Mutating a minibinder against a Flavobacteriaceae RNA polymerase sigma factor

A lone tryptophan sat in the binding site on this Flavobacteriaceae RNA polymerase sigma factor, on a mostly helical surface mixing hydrophobic patches with charged side chains. The binder was a 93-residue minibinder. All structures were computer models, and all binding outcomes were predicted from them rather than measured.

Target sequence: MQEEELIKKLQHKNGKEEAFRFLVKRYKRPLYALVRKITIDHEDANEVTQLTFIKAFKYIDGFKGNSKIYTWLYTIARREAIQFMHEKAKQRNTSIEELSLTAMEQLKAHSTYYSGDEIQLKLQKAVAMLPQKQREVFNMKYFDNLKYSEISEITGTSEGGLKANYHLAVNNLKANLQLD

Starting binder sequence: GDEEREELLSALQRGEDDPERLEAMFERLVAKMGDSEEDQELRKFFRFAVDGVAEEARQQAKYKATFGDKKNGPEFQEAARVFRRMMRGEDDQ

The two are predicted to dock like this:
């Protein structure tokens, strides 16, 4: 199904539910992967992914086609995940960084690693301790190999701001990993 | 000077999210900077970093104004009902 046809069906009462089923089937896994990098916790990532599609269903009539539908979904998912983490941190009187470290340690405690070696796990833990904006740009630039222009389109942050945050992230990682 | 630079850098590195505090730190730093090429590059770096904190706050507010439905609203609940029906595995027949 072509994206233009999909968007038209999503914005029309006839066939909207069928088109939305297609949208969910096509984009659920990529959106979950993005959200998981923010929430780390599996159950939190599922909840945020669900909220993303519910809001997409409600607000699709306002989608103007200025971007690809995936970019629009990605924007919603990112904002919901960030908001979820802020609310969770506030409710527990803690920081997003502490929530992220706790979630990473809980994954390790279940004796299952998603990555195969100790060096990669050490890096993931250090990345989890980064302030949220620094962690986000580091994940997108270093792990996802996105260009700053693509990250800027997704996040709404200027390329200059992204470069600054990436520099800050790298400096924090060097300090936290005690690299000579 | 070096003290103002390290103060602002440290605040940014730890994730300070108060745009007014960061702006005050930036203004103190700029007041003591010269016009060397290095100073101009540092000024640009810190300008972008500090502006990014304010821009993120504004974009989050815009998002909440557009997408900030209460979970109890009837339109939100209808969308949630549709999504949950679909997620019971009826999509992959």
């Amino acid at each position: 199904m072509q994206e233009e046809e999909l968007i038209k069906k999503l914005q029309h009462k006839n066939g909207k539910e069928e088109a939305f089923r297609f949208l969910v089937k096509r984009y659920k896994r990529p959106l979950y992967a993005l959200v998981r990098k923010i929430t780390i916790d599996h159950e939190d990532a599922n909840e945020v992914t669900q909220l993303t599609f519910i809001k997409a269903f409600k607000y699709i009539d306002g989608f103007k086609g200025n971007s690809k539908i995936y970019t629009w979904l990605y924007t919603i998912a990112r904002r919901e995940a960030i908001q979820f983490m802020h609310e969770k941190a506030k409710q527990r009187n803690t920081s997003i960084e502490e929530l992220s470290l706790t979630a990473m340690e809980q994954l390790k405690a279940h004796s299952t690693y998603y990555s195969g070696d100790e060096i990669q796990l050490k890096l993931q833990k250090a990345v989890a301790m980064l302030p949220q904006k620094q962690r986000e740009v580091f994940n997108m630039k270093y792990f996802d190999n996105l260009k700053y222009s693509e990250i800027s389109e997704i996040t709404g942050t200027s390329e200059g701001g992204l470069k600054a945050n990436y520099h800050l992230a790298v400096n924090n990682l060097k300090a936290n990993l005690q690299l000579d | 000077g070096d003290e103002e630079r390290e103060e602002l850098l440290s605040a940014l590195q730890r994730g300070e999210d108060d745009p007014e505090r960061l702006e005050a730190m930036f203004e103190r730093l700029v007041a003591k900077m010269g016009d060397s090429e290095e100073d101009q590059e540092l000024r640009k770096f810190f300008r972008f970093a500090v502006d990014g904190v304010a821009e993120e706050a504004r974009q989050q507010a815009k998002y909440k104004a557009t997408f900030g439905d209460k979970k109890n609203g009837p339109e939100f609940q209808e969308a949630a009902r549709v999504f949950r029906r679909m997620m019971r595995g009826e999509d992959d027949q």

At the start, the binder's helix 3 ran from Phe45, against target Leu168, to Phe67, against target Trp72. Helix 4 covered the hydrophobic patch around target Ile54, and helix 1 hydrogen-bonded to target Gln134. All mutations were in the binder, and each trial was compared with the best design so far.

Trial 1 was F67R+D91I. Phe67 had packed against target Tyr59, Trp72 and Ile76, while Asp91 in helix 4 had no steady partner. The predicted verdict was greatly reduced binding. No reliable pose emerged, plausibly because a charged arginine suited that hydrophobic cluster poorly, though D91I could have contributed.

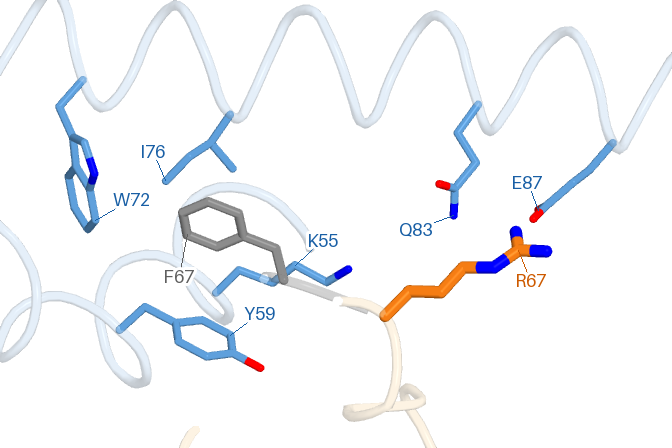
F67R overlaid on the earlier pose near target Tyr59, Trp72 and Ile76, with the old side chain gray, the new one orange and target residues blue. Only one of the repeated predictions is pictured each time, with dashes for its possible hydrogen bonds; the text follows the consensus of the predictions, so the two can differ.

Trial 2 was Q13R+E90F. The Gln13 backbone had hydrogen-bonded to target Gln134 and Asn172, and Glu90 had grazed target Arg21. The substitutions were about neutral for predicted affinity. Arg13 added a hydrogen bond to target Asn172 and Phe90 lay against target Arg21 and Lys25, gains perhaps offset by losing the salt bridge from binder Arg85 to target Glu17.

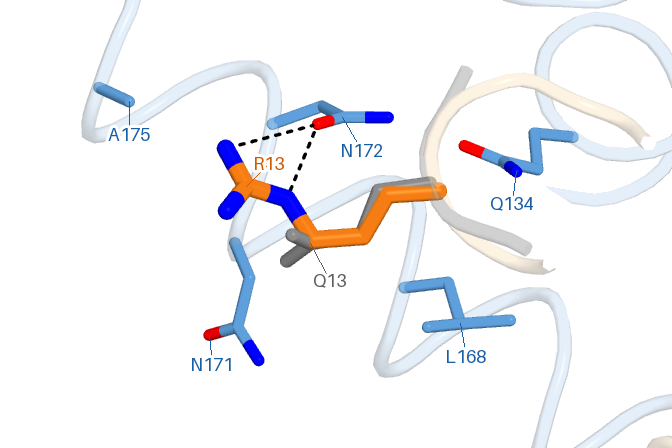
Q13R with target Gln134 and Asn172.

Trial 3 was R84E+M87E, in helix 4. Arg84 had brushed target Gln50, and Met87 target Val24 and Lys28. Predicted affinity was flagged as flat. Glu87 formed a salt bridge with target Lys28, which may only have repaid the cost of shedding water.

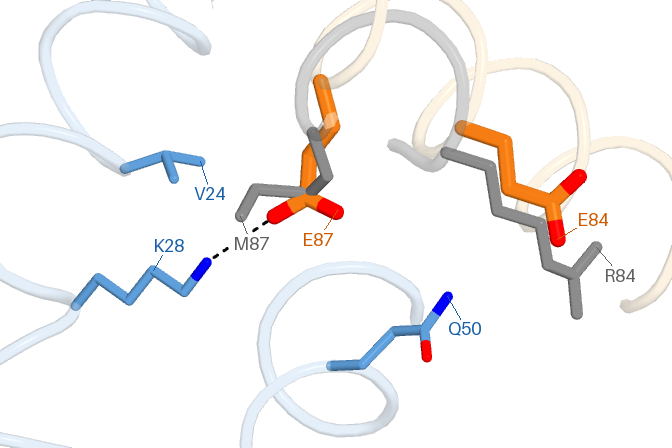
R84E+M87E with target Val24, Lys28 and Gln50.

Trial 4 was G52W+F76W. The Gly52 backbone in helix 3 had hydrogen-bonded to target Lys133, and Phe76 in helix 4 had rested on target Leu51, Ile54 and Lys55. The computed binding verdict: much worse. The variant could not be placed with confidence, suggesting that at least one tryptophan was too bulky.

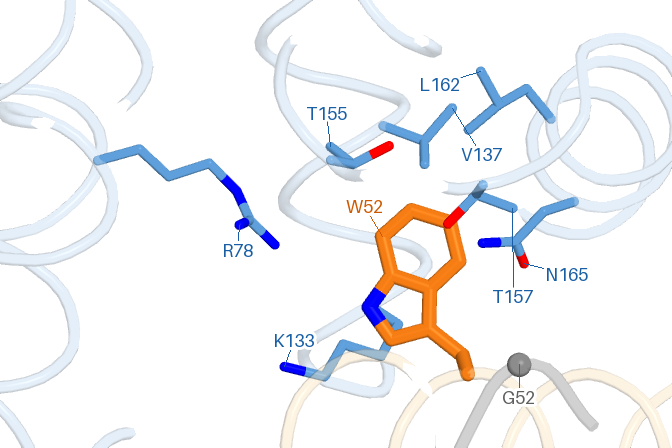
G52W with target Lys133, Thr157 and Leu162.

Trial 5 was L9N+E56Y. Leu9 had skimmed target Leu168, while Glu56 had formed salt bridges with target Arg78 and Arg79. The pair amounted to a large downgrade to predicted binding. No dependable pose remained. Tyrosine may have crowded the site, or asparagine may have unsettled helix 1.

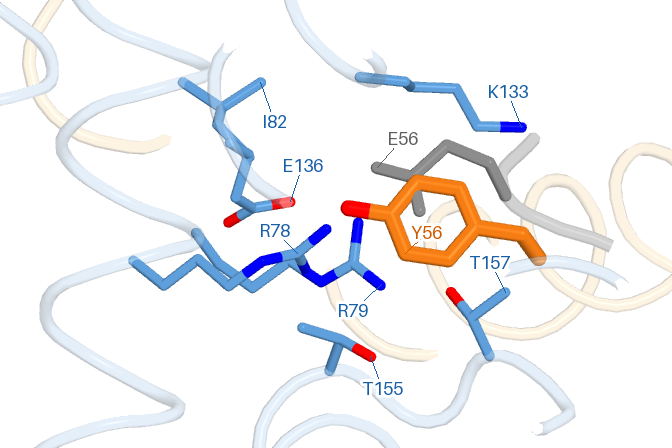
E56Y overlaid on the earlier pose near target Arg78, Arg79 and Lys133.

Trial 6 was Q60D+F83I. Gln60 in helix 3 had hydrogen-bonded to target Arg79 and Gln83, and Phe83 in helix 4 had touched target Phe20, Val24, Gln50, Phe53 and Ile54. The verdict was improved predicted binding, and both mutations were carried forward. Asp60 formed salt bridges with target Arg79 and Lys133, and Ile83 settled against target Phe53, Ile54 and Phe57. Either charge pairing or a more compact hydrophobic fit could explain the gain.

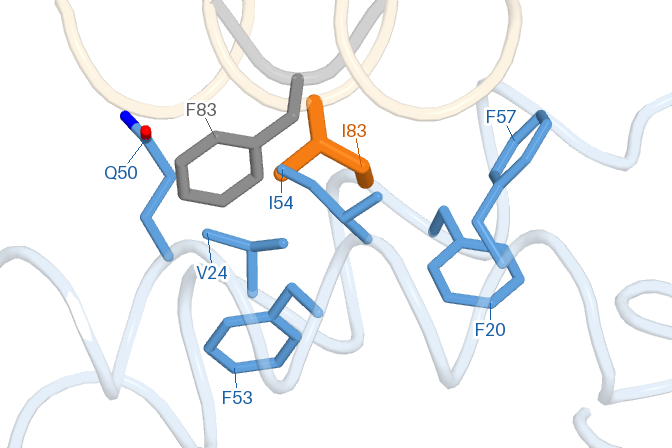
F83I with target Phe53, Ile54 and Phe57.

Trial 7 was F45Y+D69Y. Phe45 had covered target Ala164, His167 and Leu168, while loop residue Asp69 had paired with target Lys58 and hydrogen-bonded to target Tyr59. The substitutions reduced predicted affinity. Tyr45 gained a hydrogen bond to target His167 but left Leu168, and Tyr69 made only glancing contacts. The new bond probably could not replace the lost packing and polar interactions.

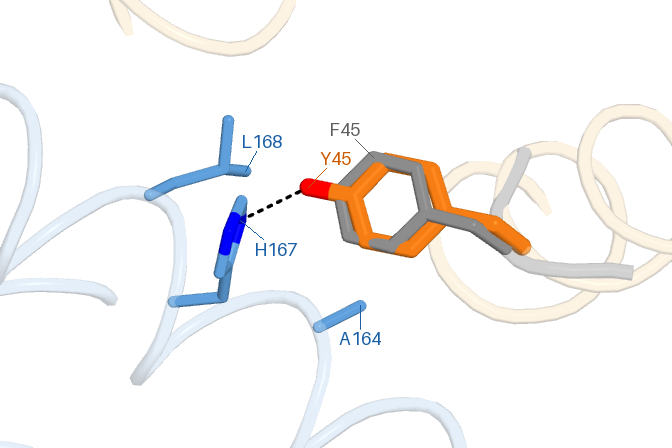
F45Y with target Ala164, His167 and Leu168.

Trial 8 was F76P+M86Q. Phe76 had lain on target Leu51, Ile54 and Lys55, and Met86 on target Glu17, Phe20 and Arg21. Predicted affinity was flagged as sharply down. There was no credible pose. Proline may have distorted helix 4, and both mutations removed hydrophobic surface.

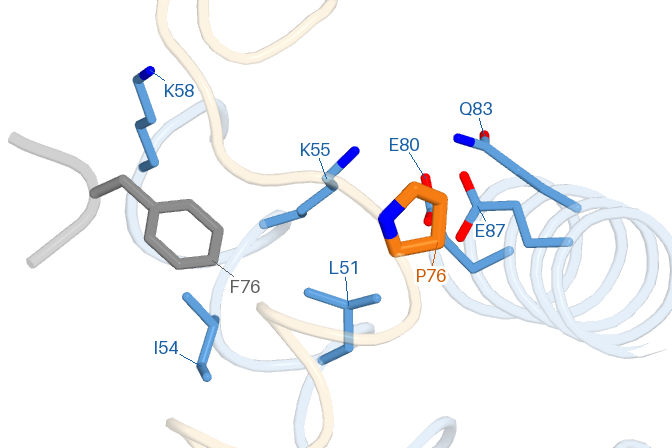
F76P overlaid on the earlier pose near target Leu51, Ile54 and Lys55.

Trial 9 was D60S+V82R. Asp60 had bridged target Arg79 and Lys133, and Val82 in helix 4 had touched target Glu17 and Phe57. The modelled binding verdict: worse. Arg82 gained a salt bridge to target Glu17, but Ser60 scarcely reached target Arg79, so losing the acid probably outweighed the new pairing.

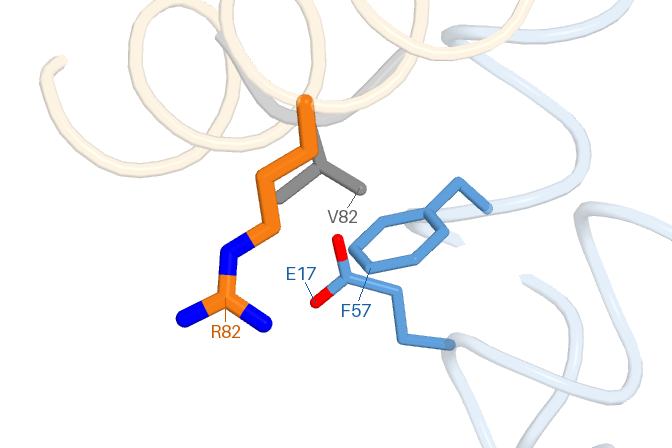
V82R with target Glu17 and Phe57.

Trial 10 was F48A+M86I. Phe48 in helix 3 had rested on target Gly160, and Met86 on target Glu17, Phe20 and Arg21. This was best thought of as neutral for predicted binding. Those contacts survived, Ile86 added target Val24, and binder Ile83 reached target Phe20. Better packing there may have balanced the loss of the ring.

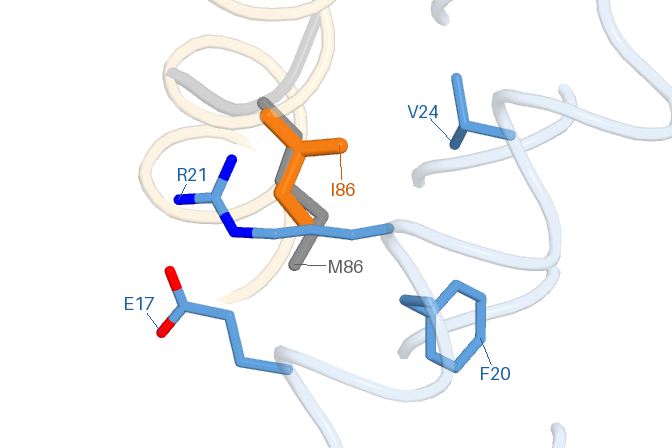
M86I with target Glu17, Phe20, Arg21 and Val24.

Trial 11 was R14A+G52F+G73S+M86I. Arg14 had grazed target Pro131, and Gly52 target Thr157 and Gly161. Loop residue Gly73 had no steady partner, and Met86 had touched target Glu17, Phe20 and Arg21. The predicted verdict was improved binding, and all four mutations were kept. Phe52 packed against target Lys133, Thr157, Gly161, Leu162 and Asn165, Ile86 again added target Val24, and Ala14 and Ser73 made only faint contact. Filling the space beside the former glycine seemed the likeliest benefit, but no variant isolated it.

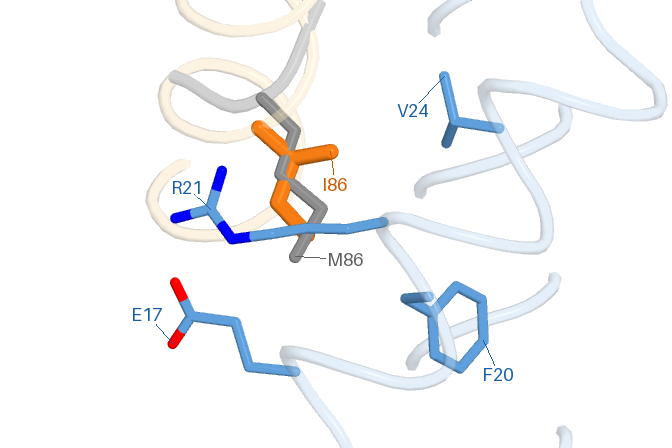
M86I with target Glu17, Phe20, Arg21 and Val24.

Trial 12 was L12Y+F76D. Leu12 had contacted target Gln134 and Leu168, and Phe76 target Leu51, Ile54 and Lys55. The substitutions greatly reduced predicted affinity. Tyr12 kept the same partners, but Asp76 left the hydrophobic patch and paired with target Lys58, which lost its salt bridge to binder Asp69. The binder had apparently given up packing merely to trade one salt bridge for another.

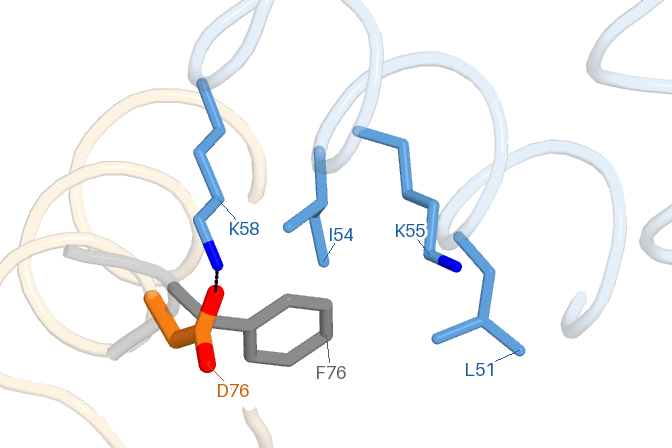
F76D with target Leu51, Ile54, Lys55 and Lys58.

Trial 13 was D60E+T66I+F67Y+M87S. Asp60 had paired with target Arg79, Thr66 had brushed target Tyr59, Phe67 had occupied the cluster around target Trp72, and Met87 had touched target Lys28 and Gln50. Computed affinity was flagged as far lower. No trustworthy pose was available to explain why. A poorly accommodated hydroxyl on Tyr67 was one possibility among several.

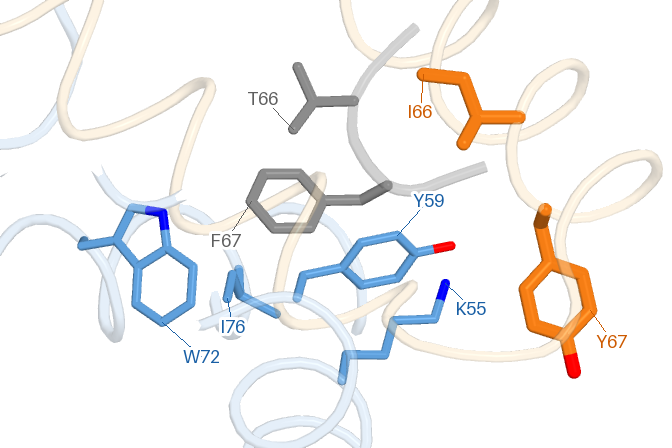
T66I+F67Y overlaid on the earlier pose near target Tyr59, Trp72 and Ile76.

Trial 14 was A49I+E90N. Ala49 in helix 3 had lightly touched target Ala164, Asn165 and Leu168, and Glu90 had leaned on target Lys25. The predicted binding verdict: worse. Ile49 packed against target Ala164 and Leu168, but binder Leu12 and Phe45 lost that leucine, and Asn90 made only slight contacts. The larger side chain may have displaced useful neighbours.

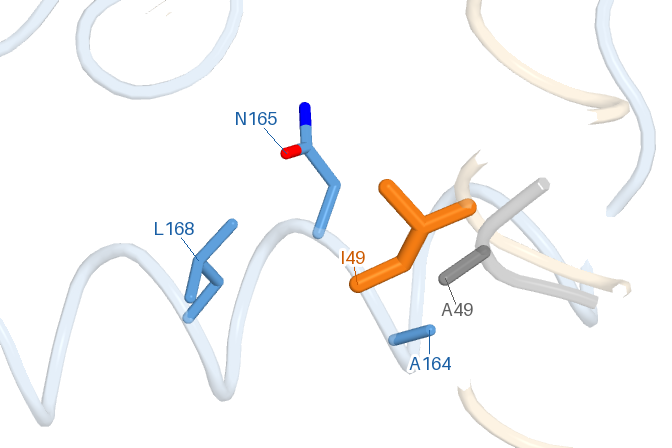
A49I with target Ala164, Asn165 and Leu168.

Trial 15 was R28N+E56S. Arg28 in helix 2 had no steady target contact, while Glu56 had paired with target Arg78 and touched target Lys133 and Thr157. The pair counted as an upgrade to predicted binding and was carried forward. Ser56 kept only target Lys133, and Asn28 stayed off the interface. The contacts did not explain the gain.

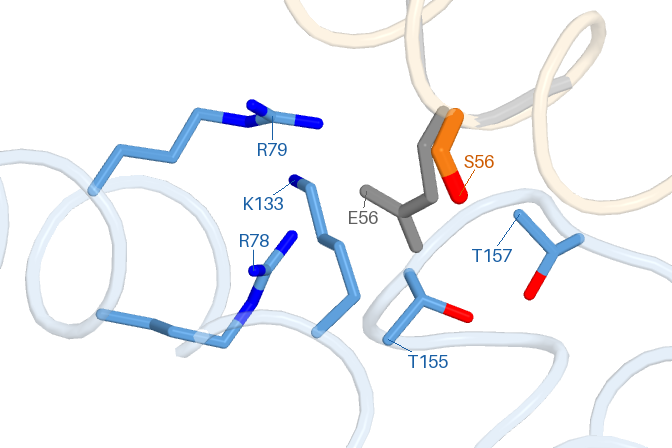
E56S with target Arg78, Lys133 and Thr157.

Trial 16 was G15R+F45G+E55L+D69P. Loop residue Gly15 had skimmed target Pro131 and Gln134, and Phe45 had covered target Ala164, His167 and Leu168. Glu55 had touched target Thr157, and Asp69 had bonded to target Lys58 and Tyr59. The verdict was greatly reduced predicted binding. No convincing pose was found, perhaps because an aromatic anchor and a salt bridge were removed together.

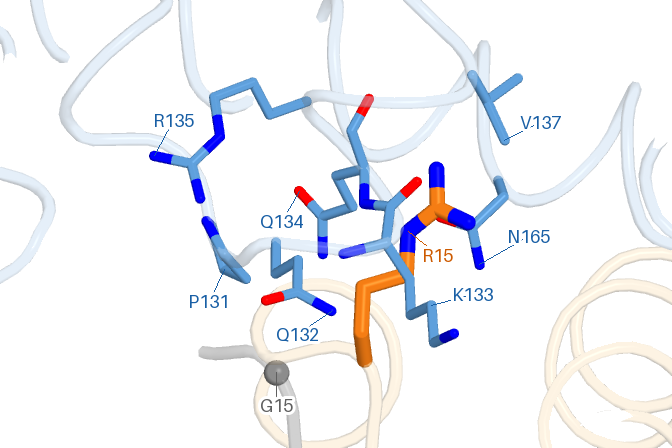
G15R overlaid on the earlier pose near target Pro131 and Gln134.

Trial 17 was F45P+F48I. Phe45 had lain against target Ala164, His167 and Leu168, and Phe48 against target Gly160 and Gly161. The substitutions sharply reduced predicted affinity. Pro45 hardly met the target, Ile48 shifted to target Ala164 and Leu168, and helix 1 exchanged its bonds to target Gln134 for others along the nearby target backbone. Losing the rings, or straining helix 3 with proline, probably shifted this end of the binder.

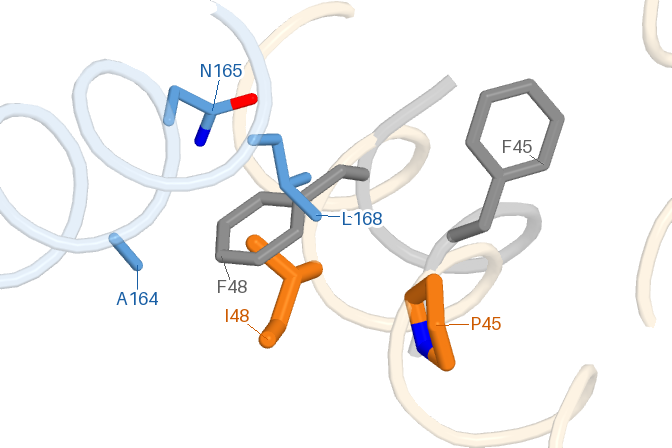
F45P+F48I near target Ala164, Asn165 and Leu168, with the old binder overlaid on the new pose.

The best design overall came from trial 15 and carried R14A+R28N+G52F+E56S+Q60D+G73S+F83I+M86I. It was predicted to bind far better than the start, with a confidently modelled interface.

Final binder sequence: GDEEREELLSALQAGEDDPERLEAMFENLVAKMGDSEEDQELRKFFRFAVDFVAESARQDAKYKATFGDKKNSPEFQEAARVIRRIMRGEDDQ

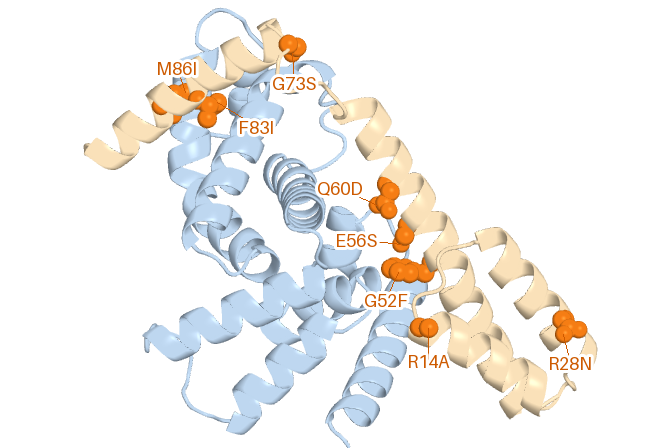
The final complex, with the target pale blue, the binder pale orange and side chains that differ from the start as orange spheres.

The predictions favored phenylalanine at binder positions 45, 67 and 76, facing target Leu168, Trp72 and Ile54 respectively. They also favored a design with Phe52 against target Thr157 and Leu162, and compact hydrophobic Ile83 and Ile86 around target Phe20. The preferred polar contacts joined binder Asp60 to target Arg79 and Lys133, binder Asp69 to target Lys58, and the helix 1 backbone to target Gln134, while a small serine sufficed at binder position 56.

The predictions argued against replacing the three original phenylalanine anchors, even with other aromatics, and against removing Asp60 or Asp69, crowding binder position 49, or putting proline in the interface helices. New peripheral salt bridges were not enough to improve a design. Because mutations always came in groups, each single-position preference remained an inference.